Scientist: How does a small helical protein grip strands where greasy side chains lie beside charged arginines? That is the problem on this ATP synthase epsilon chain from Azospirillaceae.

Target: MRLHILTPLVTILDRTDISEISARDESGAFGIRPGHAPFLTALPPSVLTLRTEHGATLYAAVAGGMLRVDRDGVRVTSPDAATGSELAPLAARVAAEKAAGLHRQRESAAQERTLHAALVHHLLDSVTSDKAGDA

Starting 64-residue minibinder: MDLKKEYEKAKEKIKNAKSLEEVKKIVMEAQDILWDKYEKDEDKEAANYIFYLLMKLFIDFIKN

Here is the predicted structure of the unmutated complex.
């Protein structure tokens, strides 16, 4: 089945040879295989486990996001993501993201606003250059 | 179709939504339109950004 992992800056993953995706949401862990029923869910900061048609295992760390299943495949949108063949570095990345995100929410609205503004400015600069001819 | 306009439509519809299932439907409909543009290799960077904005709308609704 097809899997896309998208960030605002770049497509992180675009594969057609994924046989299974293991993920989790607020309801718990779940698996996606070809022919899975359509749905949409939110992802926490987490590591997705991906199996290829050749039996290889890959991992995708997401900094939270949204997962959509439809007839055409699976699409994941996340503010930040990384892929790799080794679980431990990606799990560490996710653990750091959870700690940073939770701390910002609890400790400082100003700190969250500063980090959010910096990210938005970077993304808007990219979109603004593409919109040079709009009304 | 204007990609940002689809985001603004979804944002307005979500204001009146009364359930998570309504919000999911609204987001998926907007995603379908954006995905058509993405598949045709039209403004992939712009589409990626609008996908991100839709994600933010969805996540923000769940937090409420």
């Amino acid at each position: 089945m097809r899997l896309h992992i998208l960030t605002p800056l770049v497509t992180i993953l675009d594969r057609t040879d994924i046989s299974e995706i293991s993920a989790r949401d607020e309801s718990g862990a779940f698996g996606i295989r070809p022919g899975h029923a359509p749905f949409l869910t939110a992802l926490p900061p987490s590591v997705l486990t991906l199996r290829t048609e050749h039996g290889a295992t890959l991992y995708a760390a997401v900094a939270g996001g949204m997962l959509r299943v439809d007839r055409d495949g699976v699409r994941v949108t996340s503010p930040d993501a990384a892929t790799g063949s080794e679980l431990a570095p990606l799990a560490a990345r996710v653990a750091a993201e959870k700690a940073a995100g939770l701390h910002r929410q609890r400790e400082s609205a100003a700190q969250e606003r500063t980090l959010h503004a910096a990210l938005v400015h970077h993304l808007l600069d990219s979109v603004t250059s593409d919109k040079a001819g709009d009304a | 179709m204007d990609l940002k306009k689809e985001y603004e439509k979804a944002k307005e519809k979500i204001k009146n939504a009364k359930s998570l299932e309504e919000v999911k439907k609204i987001v998926m409909e907007a995603q379908d339109i954006l995905w058509d543009k993405y598949e045709k290799d039209e403004d992939k960077e712009a589409a990626n950004y609008i996908f991100y904005l839709l994600m933010k709308l969805f996540i923000d609704f769940i937090k409420n």

Colleague: It must cover nonpolar surface without stranding charges, here using its second and third helices. All structures and outcomes we discuss are computed, not measured. Substitutions are always in the binder, and each step is compared with the reference, the best design so far.

Scientist: Take M28E/D32E/Y52E/F58N. M28 and D32 meet target R68, Y52 covers target prolines, and F58 lies against target L40 and M66. Do we gain affinity?

Colleague: No, predicted affinity falls sharply, with no reliable pose. Losing so much nonpolar surface probably hurts.

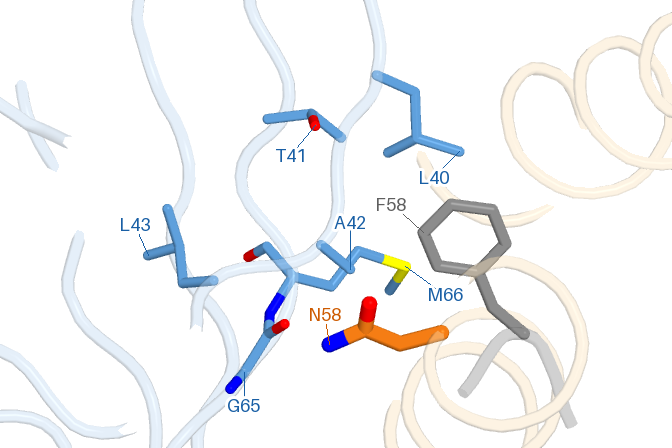
F58N near target L40, A42 and M66, with the old side chain gray, the new orange and target residues blue. These views use one predicted model apiece and draw its polar contacts as dashes; the discussion ignores those that don't recur across predictions.

Scientist: Could W35F/N48K/Y52F/F58H boost binding? W35 touches target H4 and R75, while N48 and Y52 meet target P8, and F58 target M66.

Colleague: No, it likely weakens binding greatly. No convincing complex emerges, and no single substitution can be blamed.

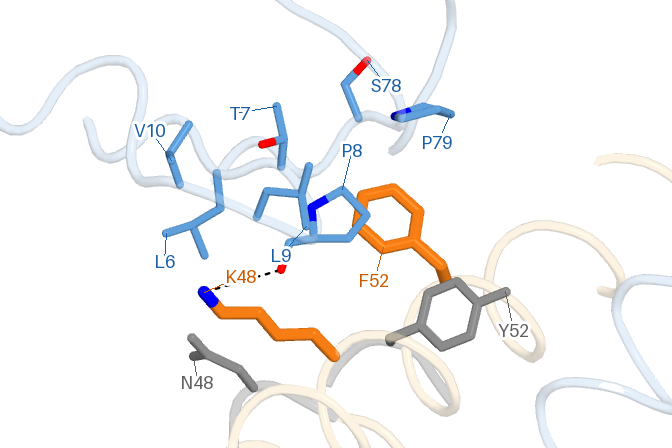
Y52F and N48K near target P8, V10 and P79.

Scientist: Does D32E/K63A leave affinity intact? D32 pairs with target R68, and K63 grazes target Q105.

Colleague: No, predicted affinity drops. E32 reaches target R68 and R75, but A63 has no steady partner and binder Y38 leaves target L6. An extra salt bridge may not repay lost packing.

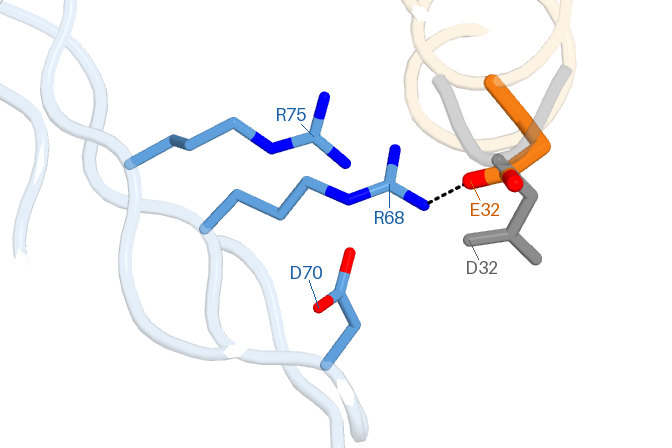
D32E beside target R68, D70 and R75.

Scientist: W35 rests on target H4 and R75, and Y49 on target L123. Is W35F/Y49L a gain?

Colleague: No, modelled affinity falls. F35 only brushes target R75, L49 meets target L119, and binder Y38 and F51 lose target L6. Smaller side chains may loosen this edge.

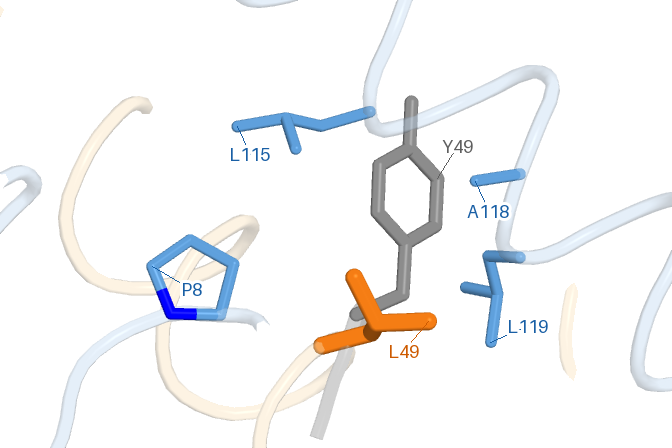
Y49L near target L115, A118 and L119.

Scientist: Could D36E/A46K boost binding? Neither original residue has a steady target contact.

Colleague: No, binding likely stays level. The replacements find no partners either, which probably explains it.

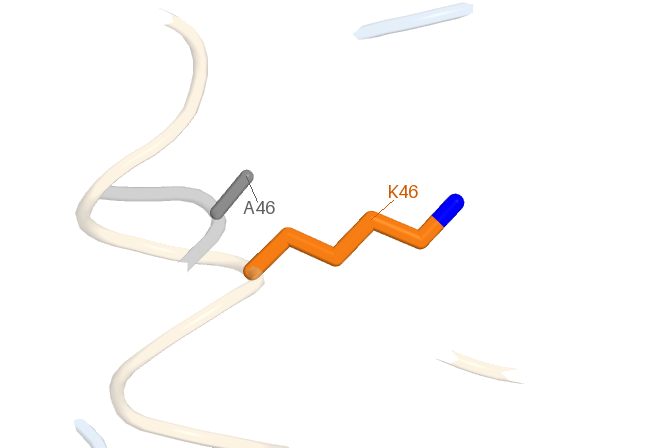
A46K, with no target residue close enough to draw.

Scientist: E45 skims target P8, and N48 rests on it. Does E45K/N48Y preserve affinity?

Colleague: No, computed affinity drops. K45 meets target L123, and Y48 covers target L6 through V10 and hydrogen-bonds to T11. However, binder Y38 loses target L6, so the new ring may crowd its neighbor.

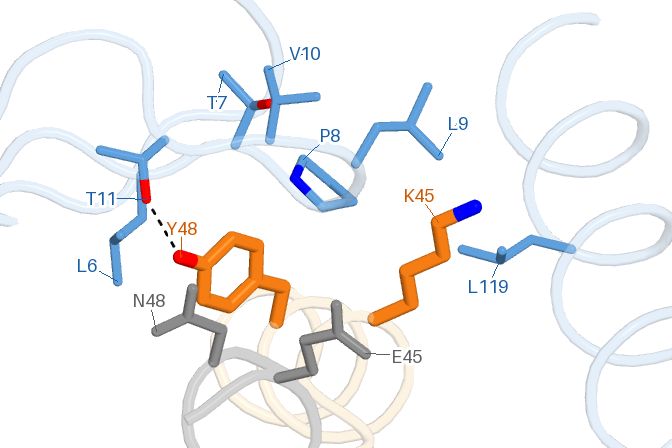
N48Y and E45K near target L6, P8, T11 and L119.

Scientist: Does Y52W/K63Y gain affinity? Y52 covers target P8 and P79, while K63 hardly reaches target Q105.

Colleague: No, it reduces predicted affinity. W52 keeps both prolines and Y63 meets target E26, so the contacts don't explain the loss.

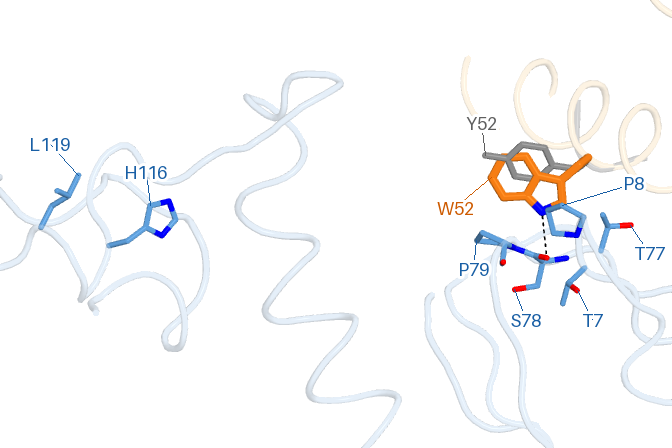
Y52W beside target P8 and P79.

Scientist: Could K24M/D32P/E45Q/K63R strengthen binding? K24 hydrogen-bonds to the backbone of target L40, D32 pairs with target R68, and the others make glancing contacts.

Colleague: No, it likely weakens binding drastically, leaving no dependable pose. Methionine's side chain cannot donate that hydrogen bond, and proline may disrupt the helix.

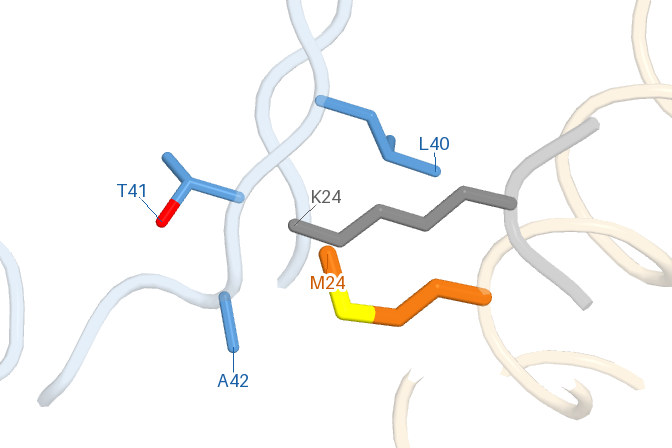
K24M near target L40, T41 and A42.

Scientist: M28 lies against target L40 and R68, and N48 against target P8. Does affinity survive M28F/N48D?

Colleague: No, predicted affinity plunges and the placement is uncertain. A rigid ring may not fit where methionine bends, or aspartate may suit nonpolar surroundings poorly.

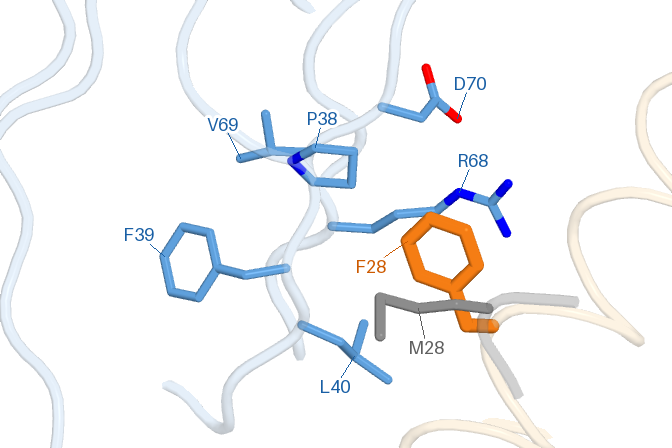
M28F near target L40, R68 and D70.

Scientist: Is D32Y/E39I a gain? D32 bridges to target R68, while E39 has no steady partner.

Colleague: No, modelled affinity is far lower, without a trustworthy pose. Removing the acid that faces the arginine is a plausible cause.

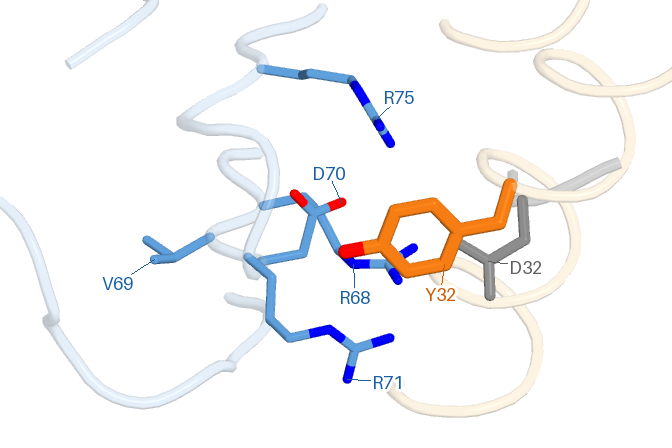
D32Y near target R68, D70 and R75.

Scientist: Could K4Y/N48L boost binding? K4 makes no lasting target contact, and N48 touches target P8.

Colleague: Yes, it likely does, and this becomes the reference. L48 nestles against target L6, P8 and V10, while Y4 stays off the interface. Leucine probably suits this greasy patch without tyrosine's bulk, though it wasn't changed alone.

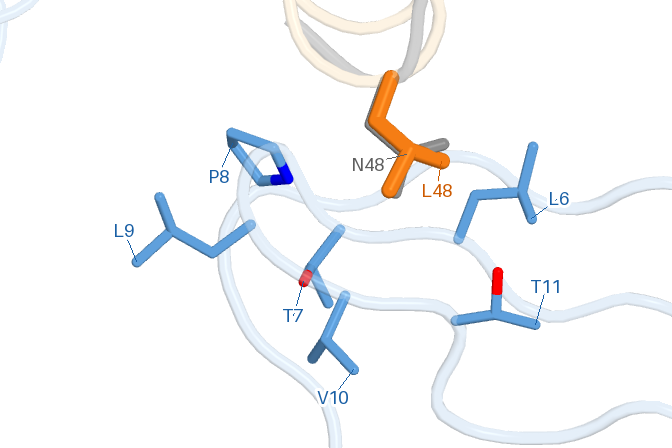
N48L beside target L6, P8 and V10.

Scientist: Q31 hydrogen-bonds to target R68, and D41 sits in a loop without target contacts. Does Q31E/D41G leave affinity intact?

Colleague: Yes, predicted affinity is about the same, so the reference stays. E31 forms salt bridges with target R68 and R75, but shedding water from those charges may offset the benefit.

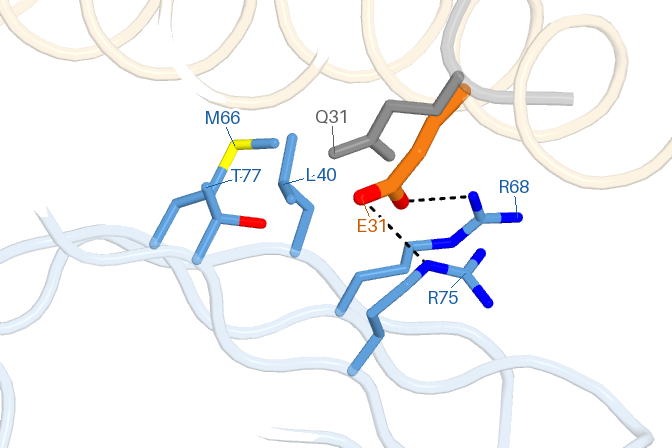
Q31E beside target R68 and R75.

Scientist: Is V27I/Q31E a gain? V27 touches target L40 and M66, and Q31 again starts bonded to target R68.

Colleague: Yes, computed affinity improves, and both carry forward. I27 keeps valine's partners, E31 bridges both arginines, and binder F51 gains target R75. Since Q31E brought no gain alongside D41G, isoleucine's fuller packing may be responsible.

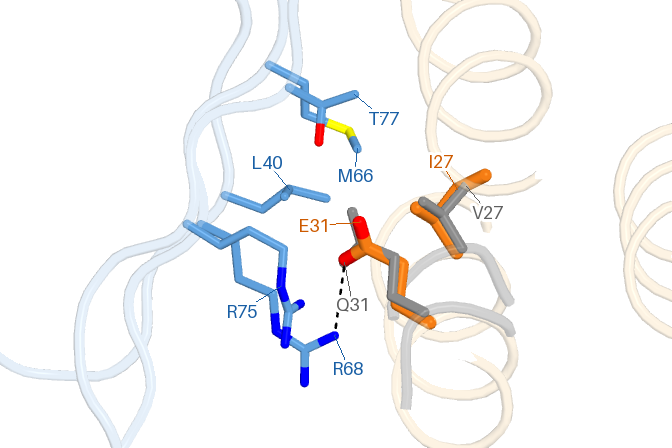
Q31E and V27I near target L40, M66, R68 and R75.

Scientist: Could M28D/Y38H/A46L/L48Y boost binding? M28 touches target L40, Y38 bonds to target T11, A46 grazes target H122, and L48 covers target L6, P8 and V10.

Colleague: No, binding is likely far weaker, with no credible pose. Charge beside target L40 and bulk at binder position 48 are both suspects.

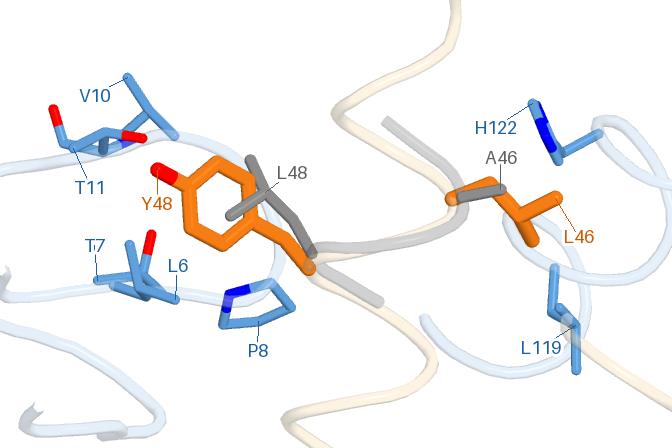
L48Y and A46L near target L6, P8, V10 and H122.

Scientist: K24 bonds to the backbone of target L40, and A46 skims target H122. Does K24R/A46N preserve affinity?

Colleague: Yes, predicted affinity holds, and the reference is unchanged. R24 keeps the hydrogen bond and N46 has no steady partner. Either long, basic side chain seems adequate at binder position 24.

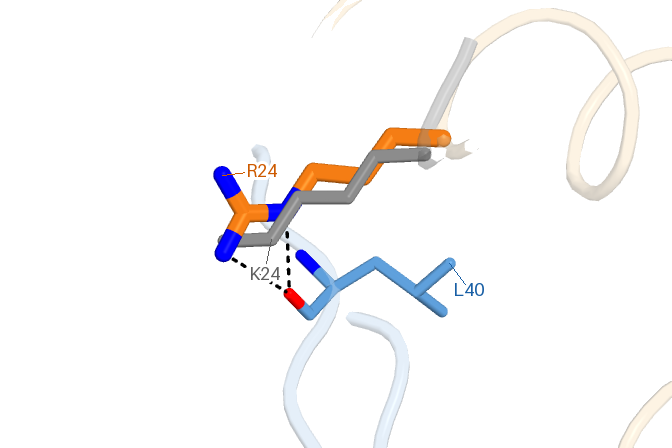
K24R beside target L40.

Scientist: Does F51M/K56R/I62V/K63N gain affinity? F51 touches target L6 and R75, K56 pairs with target E112, I62 brushes target A42, and K63 has no steady contact.

Colleague: Yes, modelled affinity improves, giving a new reference. M51 keeps target L6, V62 settles on target A42, and R56 and N63 lack steady partners. Binder W35 gains target L6, and I59 gains target G65. Slimmer side chains may let the helices seat better, though the credit can't be divided.

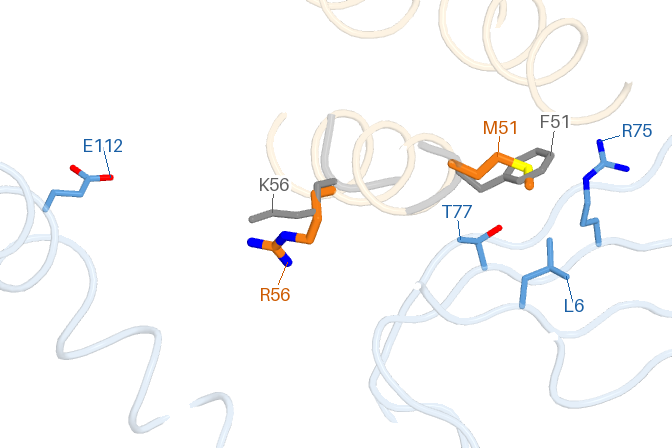
F51M and K56R near target L6, R75 and E112.

Scientist: Which design is best overall?

Colleague: That one, carrying K4Y/V27I/Q31E/N48L/F51M/K56R/I62V/K63N. Its predicted binding is far better than the start's, with a confidently modelled interface.

Final sequence: MDLYKEYEKAKEKIKNAKSLEEVKKIIMEAEDILWDKYEKDEDKEAALYIMYLLMRLFIDFVNN

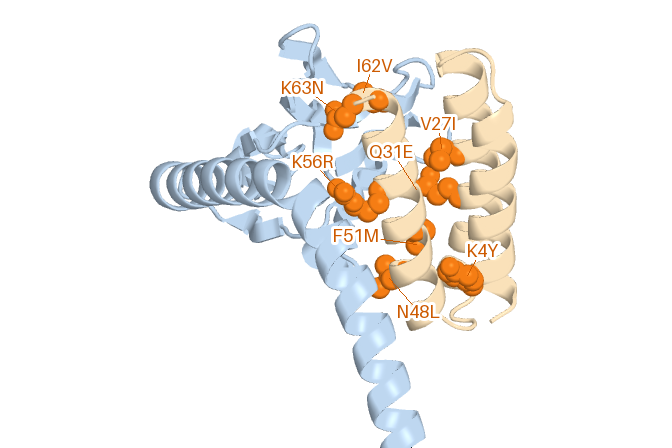
The final complex, with the target pale blue, the binder pale orange and side chains that differ from the start as orange spheres.

Scientist: So what does this target want?

Colleague: The predictions favor a snug nonpolar center: binder I27, M28 and F58 around target L40, M55 across target M66 and P79, and I59 and V62 against target A42. Target L6 takes binder W35, L48 and M51, while the target prolines take the ring of Y52. For polar contacts, they favor acidic E31 and D32 facing the target arginines, lysine or arginine at binder position 24 for the backbone bond, and Y38 bonding to target T11.

They disfavor polar replacements for binder M28 or F58, replacing D32, shrinking W35, and larger rings at binder positions 48 and 52. These warnings are inferences from combined substitutions, but they suggest that fit matters more than simply adding contacts.